Mutating an antibody Fv against the septation protein SpoVG

The starting design was an antibody Fv modelled against the bacterial septation protein SpoVG, with VH over a patch of strands and loops and VL reaching along the adjoining loop to a helix. All structures and binding effects here were model predictions, so experiments might show something different.

Target sequence: MRPKAKKQQQNQERKEVSKMFEVSRIHRIEGNDTLKAFVDIKVADCVLIKGLRVMATKDDTLFVAMPSQKAEDGKYYPTVKPLSKEANQELQDAVLAAYNE

Starting design: VH: QVQLVQSGAEVKKPGSSVKVSCKASGGTLRSRIIHWVRQAPGQGLEWMGEINSENGHIDYNQRFKGRVTITADESTSTAYMELSSLRSEDTAVYYCARLYNDPTAQYLDIWGQGTLVTVSS VL: DIVMTQTPLSLSVTPGQPASISCRSSQSHLDSNVDSYVHWYLQKPGQSPQLLIYEDFNLASGVPDRFSGSGSGTDFTLKISRVEAEDVGVYYCMQSGPGYTTFGQGTKLEIK

Co-folded model of the target and the binder:
């Protein structure tokens, strides 16, 4: 039984997935209860996505909001969408880790 | 806390019309988009349409084309749904629901209590 | 039009056991563009629907963490890790996008 090997494999997978999403820029916002930062990320070292937001809930829990556009119907539609819960979590983790540093 | 309060139950004859109201009370709506959804007895939820009272945009379920009219009165914070040429299969509970809508998320978070419309011959 | 098909239509579960409800879209949300989302609602007996999961996998405020949503493309799943008596009712998936909203036909959850 190799608990170290399993943990090291999980760390290696996390490292490989973390390179999927790299924060390229953080612009922190002071004095706003809900919007904490604008963030730009690189995806697979191939695509730059600008305008992600670090947001706070009423309970001060941080999350990352995707860029969106307001359409003719008045509704906001995202221009970026993680394709799985796991992809979203990895994006959230990468951005929030960089924000909290 | 905002609530959506709907008009009371109605009994209608086939061929007539019904107009259901949906009033926001207890505060201001953060979104001015109201959806209408109905539910026939023992059946599932069926979307009828939506209105954005801020810009006047309206979308209808094409299944109801020509029979449904959705309107809103901003001065009273009230949305209306009128269904014409009623038939017995229009017997249902009619709900209004507010769309939570900001740049980060969209979902129907506040529902009215429902209005039973009975169409009987 | 997008059709949302739920399976099963009826589910009887022993308290404390898990439950899983599937919802299949007639069109991929990826093919419809990134504007479309799947949401999950519970309608308890005699009540209006209430939101459980929004935008595929986000837990609504006040909903216990034994509820979870997952899926992508055409296949979406609501899971309850441990069913409780208060979970009785009809569960609906809902797809929303530009100019359209469609509900699944519902899944009735009962305690056996």
């Amino acid at each position: 039984m190799r608990p170290k090997a399993k943990k090291q494999q999980q760390n290696q997978e996390r490292k490989e997935v973390s390179k999927m999403f790299e924060v390229s820029r953080i612009h922190r916002i002071e004095g706003n209860d809900t919007l904490k930062a604008f963030v730009d990320i690189k995806v697979a070292d191939c695509v730059l996505i600008k305008g992600l937001r670090v947001m706070a809930t009423k309970d001060d829990t941080l999350f990352v909001a995707m860029p969106s556009q307001k359409a003719e119907d008045g509704k906001y539609y995202p221009t970026v969408k993680p394709l799985s819960k796991e992809a979203n979590q990895e994006l959230q983790d990468a951005v929030l880790a960089a924000y909290n540093e | 806390q905002v609530q959506l309060v709907q008009s009371g139950a109605e009994v209608k004859k086939p061929g007539s019309s019904v107009k259901v109201s949906c009033k926001a009370s207890g505060g201001t709506l953060r979104s001015r988009i109201i959806h209408w959804v109905r539910q026939a007895p023992g059946q599932g939820l069926e979307w009828m349409g939506e209105i954005n009272s801020e810009n006047g945009h309206i979308d209808y379920n094409q299944r109801f084309k020509g029979r449904v009219t959705i309107t809103a009165d901003e001065s009273t914070s009230t949305a209306y749904m009128e269904l014409s040429s009623l038939r017995s299969e229009d017997t249902a509970v009619y709900y209004c629901a507010r769309l939570y809508n900001d740049p980060t998320a969209q979902y129907l978070d506040i529902w009215g209590q429902g209005t039973l419309v009975t169409v009987s011959s | 039009d997008i059709v949302m098909t739920q399976t099963p239509l009826s589910l009887s579960v022993t308290p404390g056991q898990p439950a899983s409800i599937s919802c299949r879209s007639s069109q991929s949300h990826l093919d419809s563009n990134v504007d479309s989302y799947v949401h999950w609602y519970l309608q308890k007996p005699g009540q209006s629907p209430q939101l459980l999961i929004y935008e595929d996998f986000n837990l609504a405020s006040g909903v216990p963490d034994r509820f979870s949503g997952s899926g992508s493309g055409t296949d979406f799943t609501l899971k309850i890790s441990r069913v409780e008596a208060e979970d009785v009712g009809v569960y609906y998936c809902m797809q929303s996008g530009p100019g359209y909203t469609t509900f699944g036909q519902g899944t009735k959850l009962e305690i056996k």

Numbering is sequential along each chain rather than by an antibody scheme, and binder residues are marked VH or VL.

Target Lys75 lay against VH Ile33, Leu99, Asn101 and Gln106 and formed a salt bridge with VH Glu50. Around it, asparagines hydrogen-bonded to the target's backbone: VH Asn55 at Glu72, VH Asn52 at Asp73, and VH Asn101 at Gly74 and Tyr76. Target Lys81 was met by VL Ser36, Tyr37 and Asp56, while VL Phe57 rested on the helix. Each variant was compared with the template, meaning the best design up to that point.

1. Tryptophan in place of VL Asp35 was evaluated, and it hurt predicted binding. The aspartate, in CDR-L1, had rested against target Tyr77, and the much larger indole reached Pro78 and Thr79 as well. However, the Fv shifted. VH Tyr100 found new contacts, but VH Asn52 and Asn55 lost their bonds to the target backbone and VH Leu99 left target Lys75. Those losses probably outweighed the added surface.

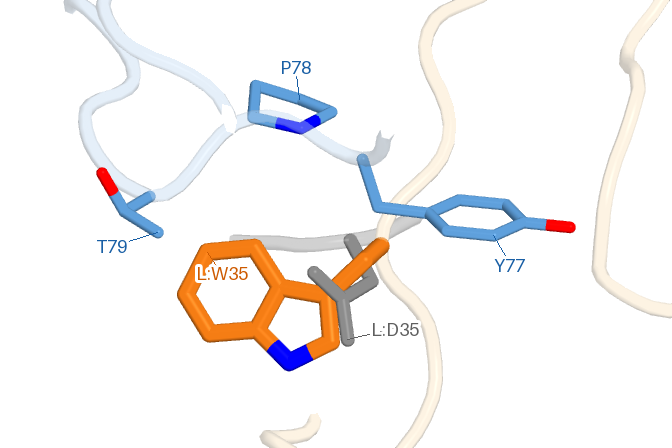
Tryptophan in place of VL Asp35 near target Tyr77, Pro78 and Thr79, with the old side chain gray, the new one orange and target residues blue. Only one of the repeated predictions is pictured each time, with dashes for its possible hydrogen bonds; some don't hold up in repeat predictions, and the text doesn't count them.

2. For aspartate in place of VH Asn101 and tyrosine in place of VH Pro103, the predicted change in binding was about nil. In a shifted pose, VH Asp101 gave up the bonds to the backbone of target Gly74 and Tyr76 and lay against Thr34. Further along CDR-H3, the tyrosine touched target Met55 and Tyr76, its backbone bonding to Arg53 instead of Ser68. Gains and losses may have cancelled, and neither mutation was kept.

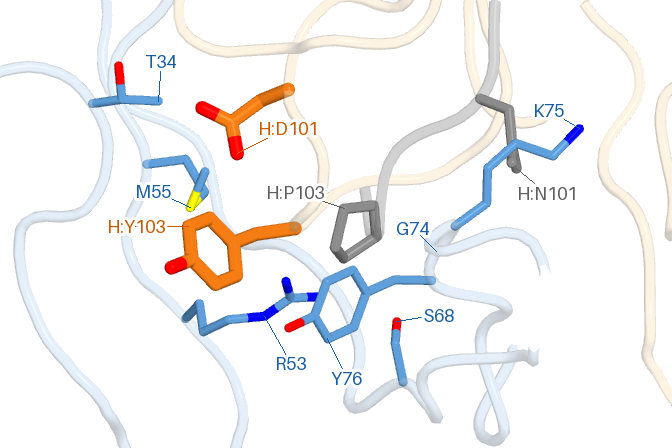
Aspartate in place of VH Asn101 and tyrosine in place of VH Pro103, with target Thr34, Arg53, Met55, Ser68 and Gly74 to Tyr76.

3. The short version for alanine in place of VL Ser36 was no real change in predicted binding. This CDR-L1 position hydrogen-bonded to target Lys81 through its backbone, which alanine did too, so the hydroxyl appeared dispensable. VL Asp35 slipped off target Tyr77 at no evident cost. The template kept its serine.

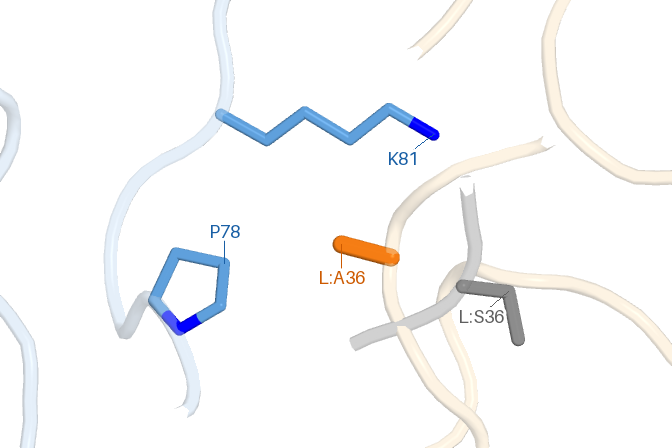
Alanine in place of VL Ser36, beside target Pro78 and Lys81.

4. With proline in place of VL Asp56, the computed affinity stayed about where it was. The salt bridge from CDR-L2 to target Lys81 disappeared, and proline made no lasting contact. Meanwhile VL Tyr37 gained contacts with target Tyr76 and Tyr77, and VL Ser72 bonded to the backbone of target Leu83, which may have compensated. The proline was not carried forward.

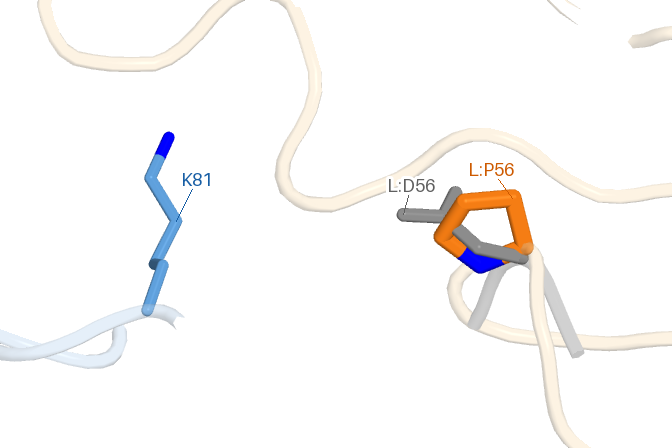
Proline in place of VL Asp56, with target Lys81.

5. With tryptophan in place of VL Phe57, the binder was predicted to outperform the template. Phenylalanine had lain against Lys85 and Asn88 on the target helix, and tryptophan held both while extending to Ser84. An indole offers a broader flat face than a phenyl ring, and it probably covered the start of the helix more fully. This variant became the template.

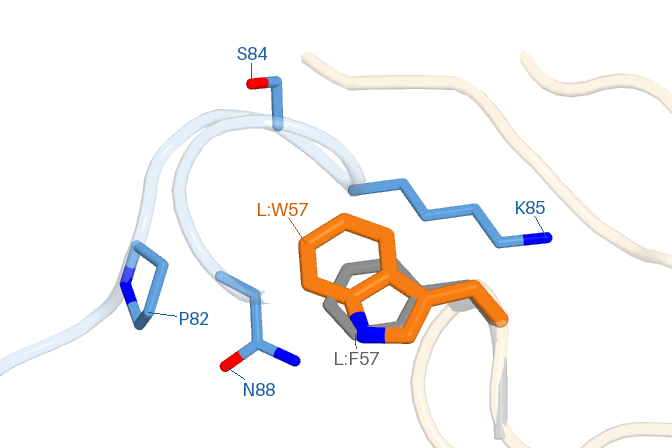
Tryptophan in place of VL Phe57, with target Pro82, Ser84, Lys85 and Asn88.

6. Histidine in place of VH Arg32, together with phenylalanine in place of VL Trp57, weakened modelled binding. Neither arginine nor histidine at the CDR-H1 position touched the target consistently, while the smaller VL ring lost target Ser84. Undoing the previous gain was the simplest explanation, although the histidine was not tested alone. Both mutations were dropped.

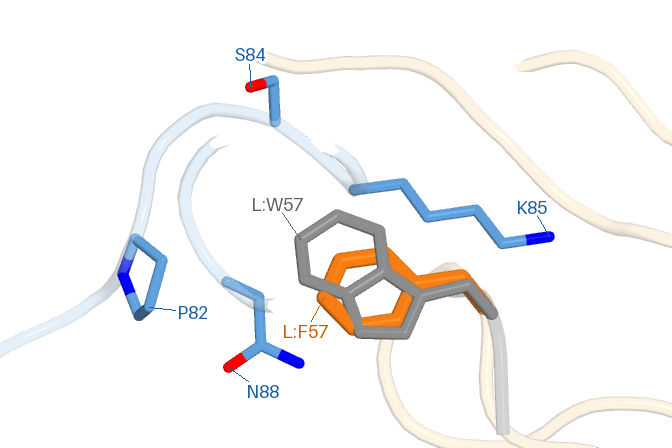
Phenylalanine in place of VL Trp57, with target Pro82, Ser84, Lys85 and Asn88.

7. When tryptophan in place of VL Ser36 was evaluated, it hurt predicted binding. The backbone bond to target Lys81 survived, and VL Val34 gained contact with target Gln69 and Tyr77. However, VL Leu30 came off target Leu83, and VH Asp59 ended up near the like charge of target Asp73. Accommodating the indole may have disturbed its surroundings, but the contacts gave no clear cause. The template stayed unchanged.

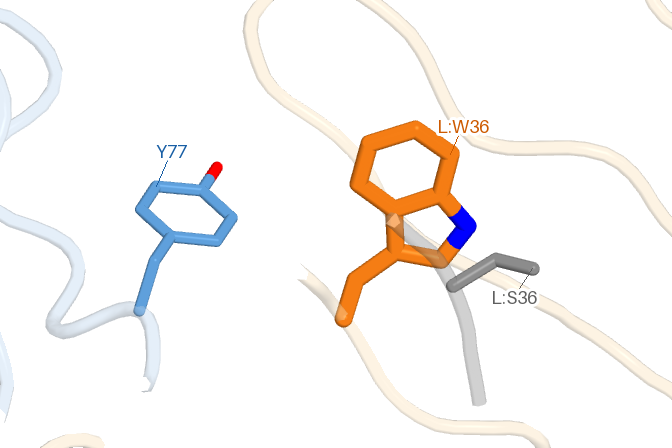
Tryptophan in place of VL Ser36, with target Tyr77.

8. For serine in place of VH Thr104 and phenylalanine in place of VL Trp57, the computed change in binding was a decrease. In the template, the CDR-H3 threonine sat on a hydrophobic patch of target Met55, Phe63 and Ala65. Serine, lacking the methyl group, no longer reached Ala65. Phenylalanine kept the same target neighbours as tryptophan this time, but had already been the weaker residue there, so the serine's share was uncertain. Neither was kept.

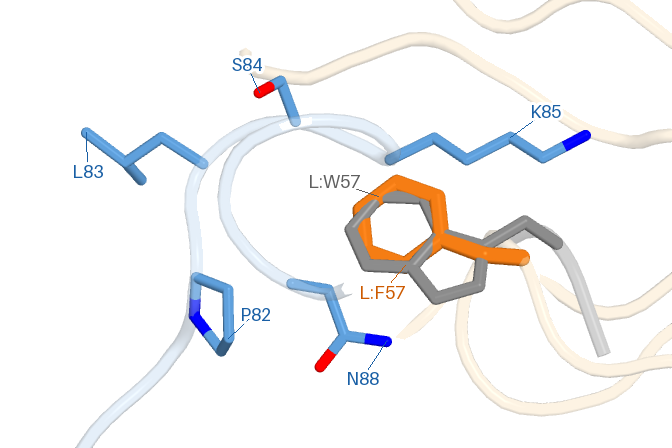
Phenylalanine in place of VL Trp57, with target Pro82 to Lys85 and Asn88.

9. In short, glutamate in place of VH Asn101 meant worse expected binding. The asparagine had bonded to the backbone of target Gly74 and Tyr76 and leaned on Lys75, whereas glutamate found no stable partner. The pose moved, taking VH Thr104 off target Met55 and Phe63. An amide can donate hydrogen bonds and a carboxylate cannot, which may be why both acids tried here lost those bonds. In variant 2, the accompanying tyrosine may have masked the cost. Asparagine stayed.

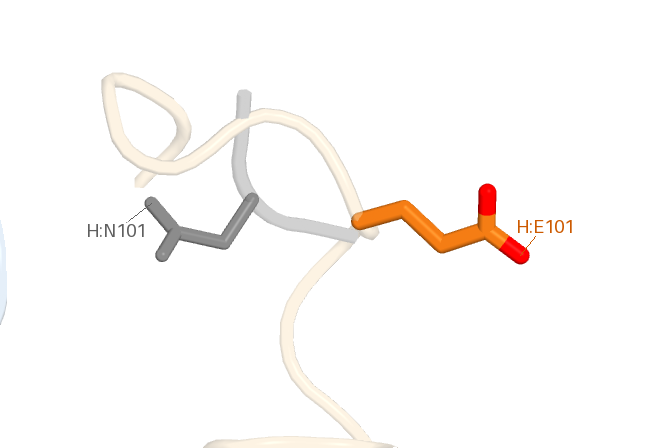
Glutamate in place of VH Asn101, with the old binder laid onto the new pose and no target residue close enough to draw.

10. With glutamine in place of VH Asn55 and isoleucine in place of VL Asp35, predicted affinity fell sharply. In the template, the CDR-H2 asparagine bonded to the backbone of target Glu72, and the aspartate only grazed Tyr77. The variant could not be placed reliably on the target, so there were no new contacts to interpret and neither mutation could be singled out. It was discarded.

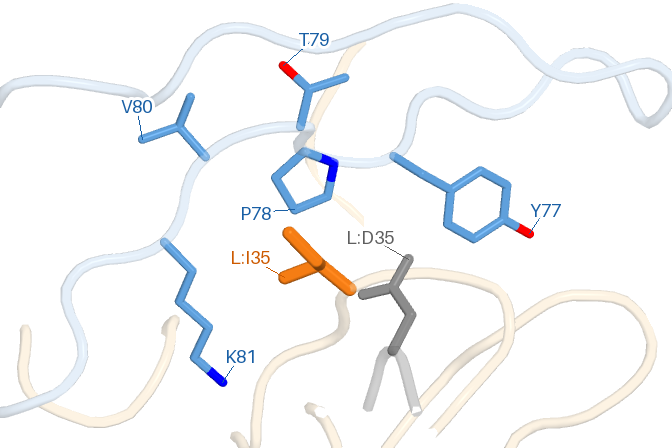
Isoleucine in place of VL Asp35, with target Tyr77 to Lys81.

11. With threonine in place of VH Pro103 and phenylalanine in place of VL Ser36, the binder beat the template in predicted binding. Threonine preserved proline's backbone bond to target Ser68 and its contact with Tyr76, and it also bonded to Arg53 through both backbone and hydroxyl. Phenylalanine simply retained the backbone bond to target Lys81, while VL Leu30 left target Leu83. The arginine bonds were a plausible source of the gain, but neither mutation was isolated. Both entered the template.

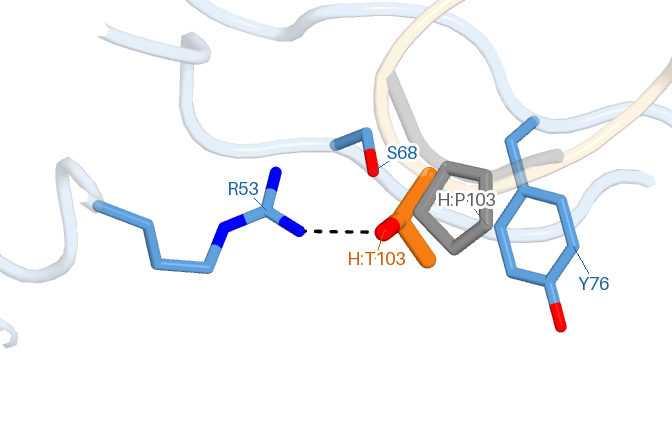
Threonine in place of VH Pro103, with target Arg53, Ser68 and Tyr76.

12. Lysine in place of VH Glu50, combined with serine in place of VL Trp57, greatly weakened computed binding. No trustworthy pose emerged, leaving only the old contacts as a guide. The glutamate, though near target Asp73, had paired with Lys75, which a lysine would be expected to repel. Serine also removed the aromatic face that had covered the target helix. Either could have done harm, and both were rejected.

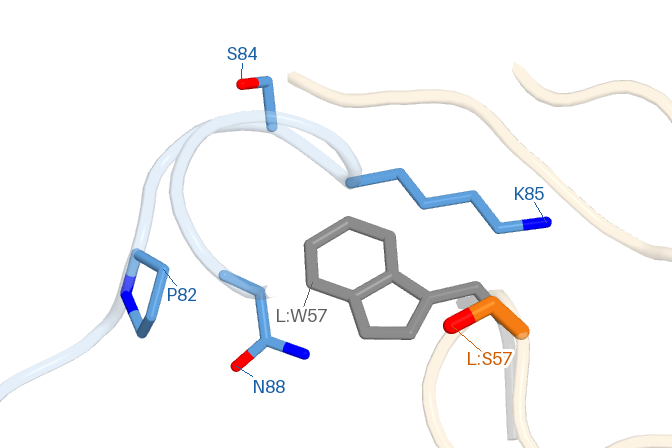
Serine in place of VL Trp57, with the variant laid onto the earlier design's pose beside target Pro82, Ser84, Lys85 and Asn88.

13. Proline in place of VL His29, asparagine in place of VL Tyr37 and leucine in place of VL Gly97 were evaluated together, and neither helped nor hurt predicted binding appreciably. Asparagine traded the tyrosine's packing against target Pro78 and Lys81 for a hydrogen bond to Lys81, and VL Asp35 gained a salt bridge to that lysine. VL position 29 stayed off the target, and VL position 97, in CDR-L3, still only brushed target Tyr77. The set was not adopted.

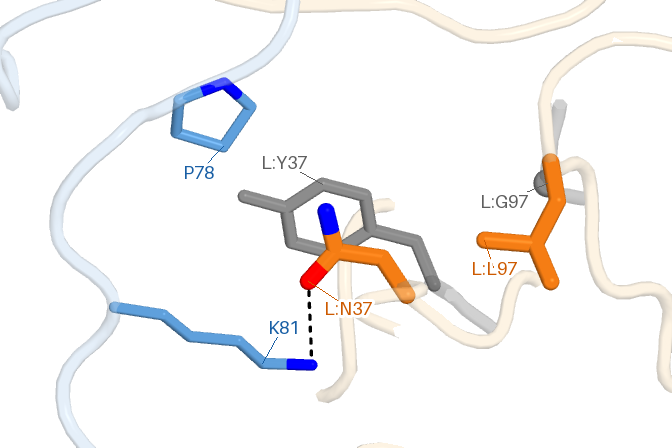
Asparagine in place of VL Tyr37 and leucine in place of VL Gly97, with target Pro78 and Lys81.

14. For aspartate in place of VL Asn33, the modelled change in binding was downward. In the template, the backbone of this CDR-L1 residue bonded to target Lys81. Aspartate lost that hold, and VH Gln106 stopped packing against target Tyr76. An acid near a lysine can look attractive, but here it may have altered how the loop sat. The asparagine was retained.

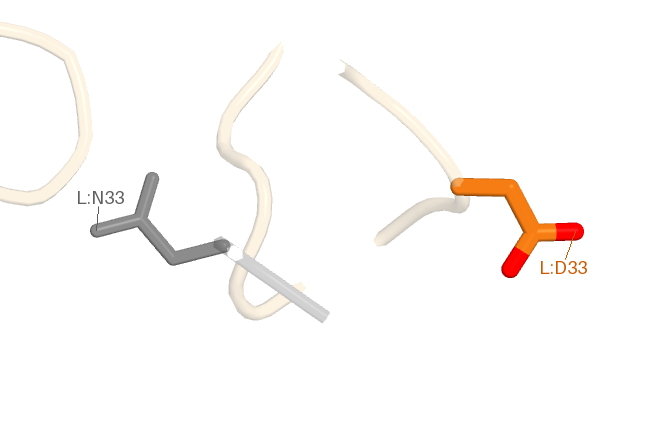
Aspartate in place of VL Asn33, with the old binder laid onto the new pose and no target residue near enough to show.

15. The upshot for proline in place of VL His29, asparagine in place of VL Tyr37 and aspartate in place of VL Ser96 was better predicted binding. As in variant 13, ring packing gave way to a hydrogen bond from VL Asn37 and a salt bridge from VL Asp35, both to target Lys81. This time VL Leu30 also regained target Leu83. VL positions 29 and 96 had no persistent target contact before or after. The two variants differed only in CDR-L3, so adding VL Asp96 or retaining VL Gly97 apparently mattered, though the contacts did not show how. All three mutations were carried forward.

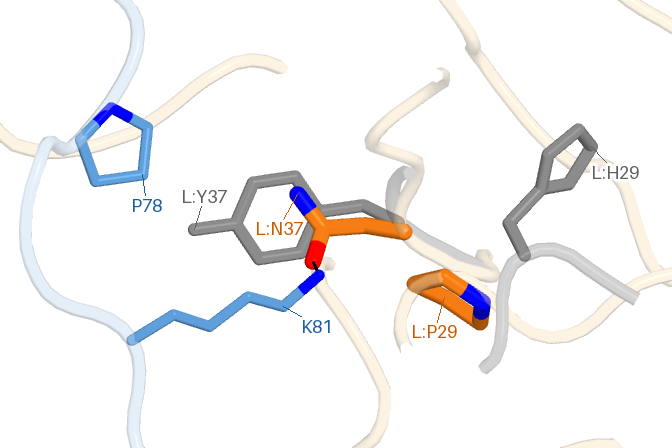
Asparagine in place of VL Tyr37 and proline in place of VL His29, with target Pro78 and Lys81.

16. With glycine in place of VH Asn52, the expected affinity fell. The CDR-H2 amide had bonded to the backbone of target Asp73, and glycine had no side chain to do so. VH Asn55 picked up a bond to that backbone, but this was apparently not enough, perhaps because glycine also loosened the loop. The mutation was dropped.

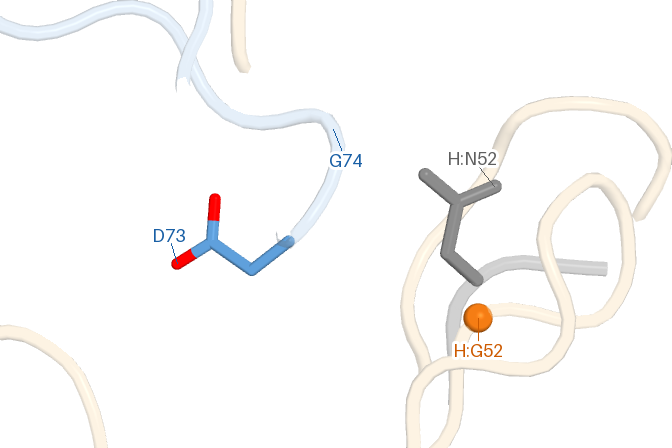
Glycine in place of VH Asn52, with target Asp73 and Gly74.

17. Asparagine in place of VH Asp102, along with leucine in place of VL Asn37, weakened predicted binding. The VH position only skimmed target Tyr76 either way. Leucine lay against target Lys81 but could not hydrogen-bond to it, and the salt bridge from VL Asp35 vanished too. VL Asp96 and VH Gln106 gained contacts with target Lys75, while VH Glu50 came near the like charge of target Asp73. Stripping Lys81 of polar partners was a likely, though unisolated, cause. Neither mutation was kept.

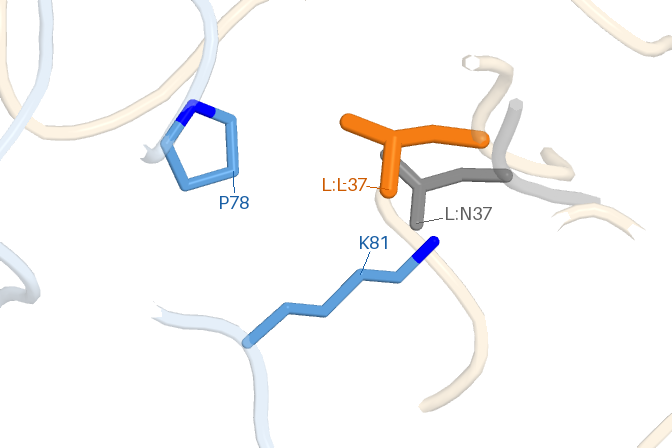
Leucine in place of VL Asn37, with target Pro78 and Lys81.

The best design was variant 15, which had a confidently modelled interface and was predicted to bind far better than the start. Its mutations were VH Thr103 and VL Pro29, Phe36, Asn37, Trp57 and Asp96.

Final design: VH: QVQLVQSGAEVKKPGSSVKVSCKASGGTLRSRIIHWVRQAPGQGLEWMGEINSENGHIDYNQRFKGRVTITADESTSTAYMELSSLRSEDTAVYYCARLYNDTTAQYLDIWGQGTLVTVSS VL: DIVMTQTPLSLSVTPGQPASISCRSSQSPLDSNVDFNVHWYLQKPGQSPQLLIYEDWNLASGVPDRFSGSGSGTDFTLKISRVEAEDVGVYYCMQDGPGYTTFGQGTKLEIK

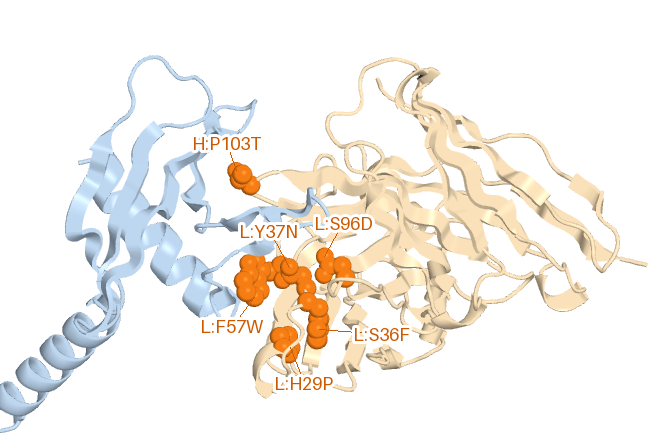
The whole final complex, with the target pale blue, the binder pale orange and side chains that differ from the start as orange spheres.

In VH, the predictions favored asparagines at 52, 55 and 101 to bond to the target backbone from Glu72 to Tyr76, with the clearest evidence at 52 and 101. They kept target Lys75 paired with an acid at VH 50 and flanked by aliphatic side chains at VH 33 and 99. Threonine appeared to suit VH 103, where its hydroxyl reached target Arg53, and VH 104, where it met the hydrophobic patch, although both positions were changed only in combinations.

In VL, they favored a broad aromatic side chain at 57 against the target helix, and compact polar partners for target Lys81, namely VL Asp35 and Asn37, as part of the final combination. VL 36 worked through its backbone and accepted several side chains, though not tryptophan. The predictions also argued against tryptophan at VL 35, aspartate at VL 33, glutamate at VH 101 and glycine at VH 52 and, less directly, against leucine at VL 37 or a positive charge at VH 50. Added bulk or charge was generally not favored when it cost the hydrogen bonds to the target's backbone.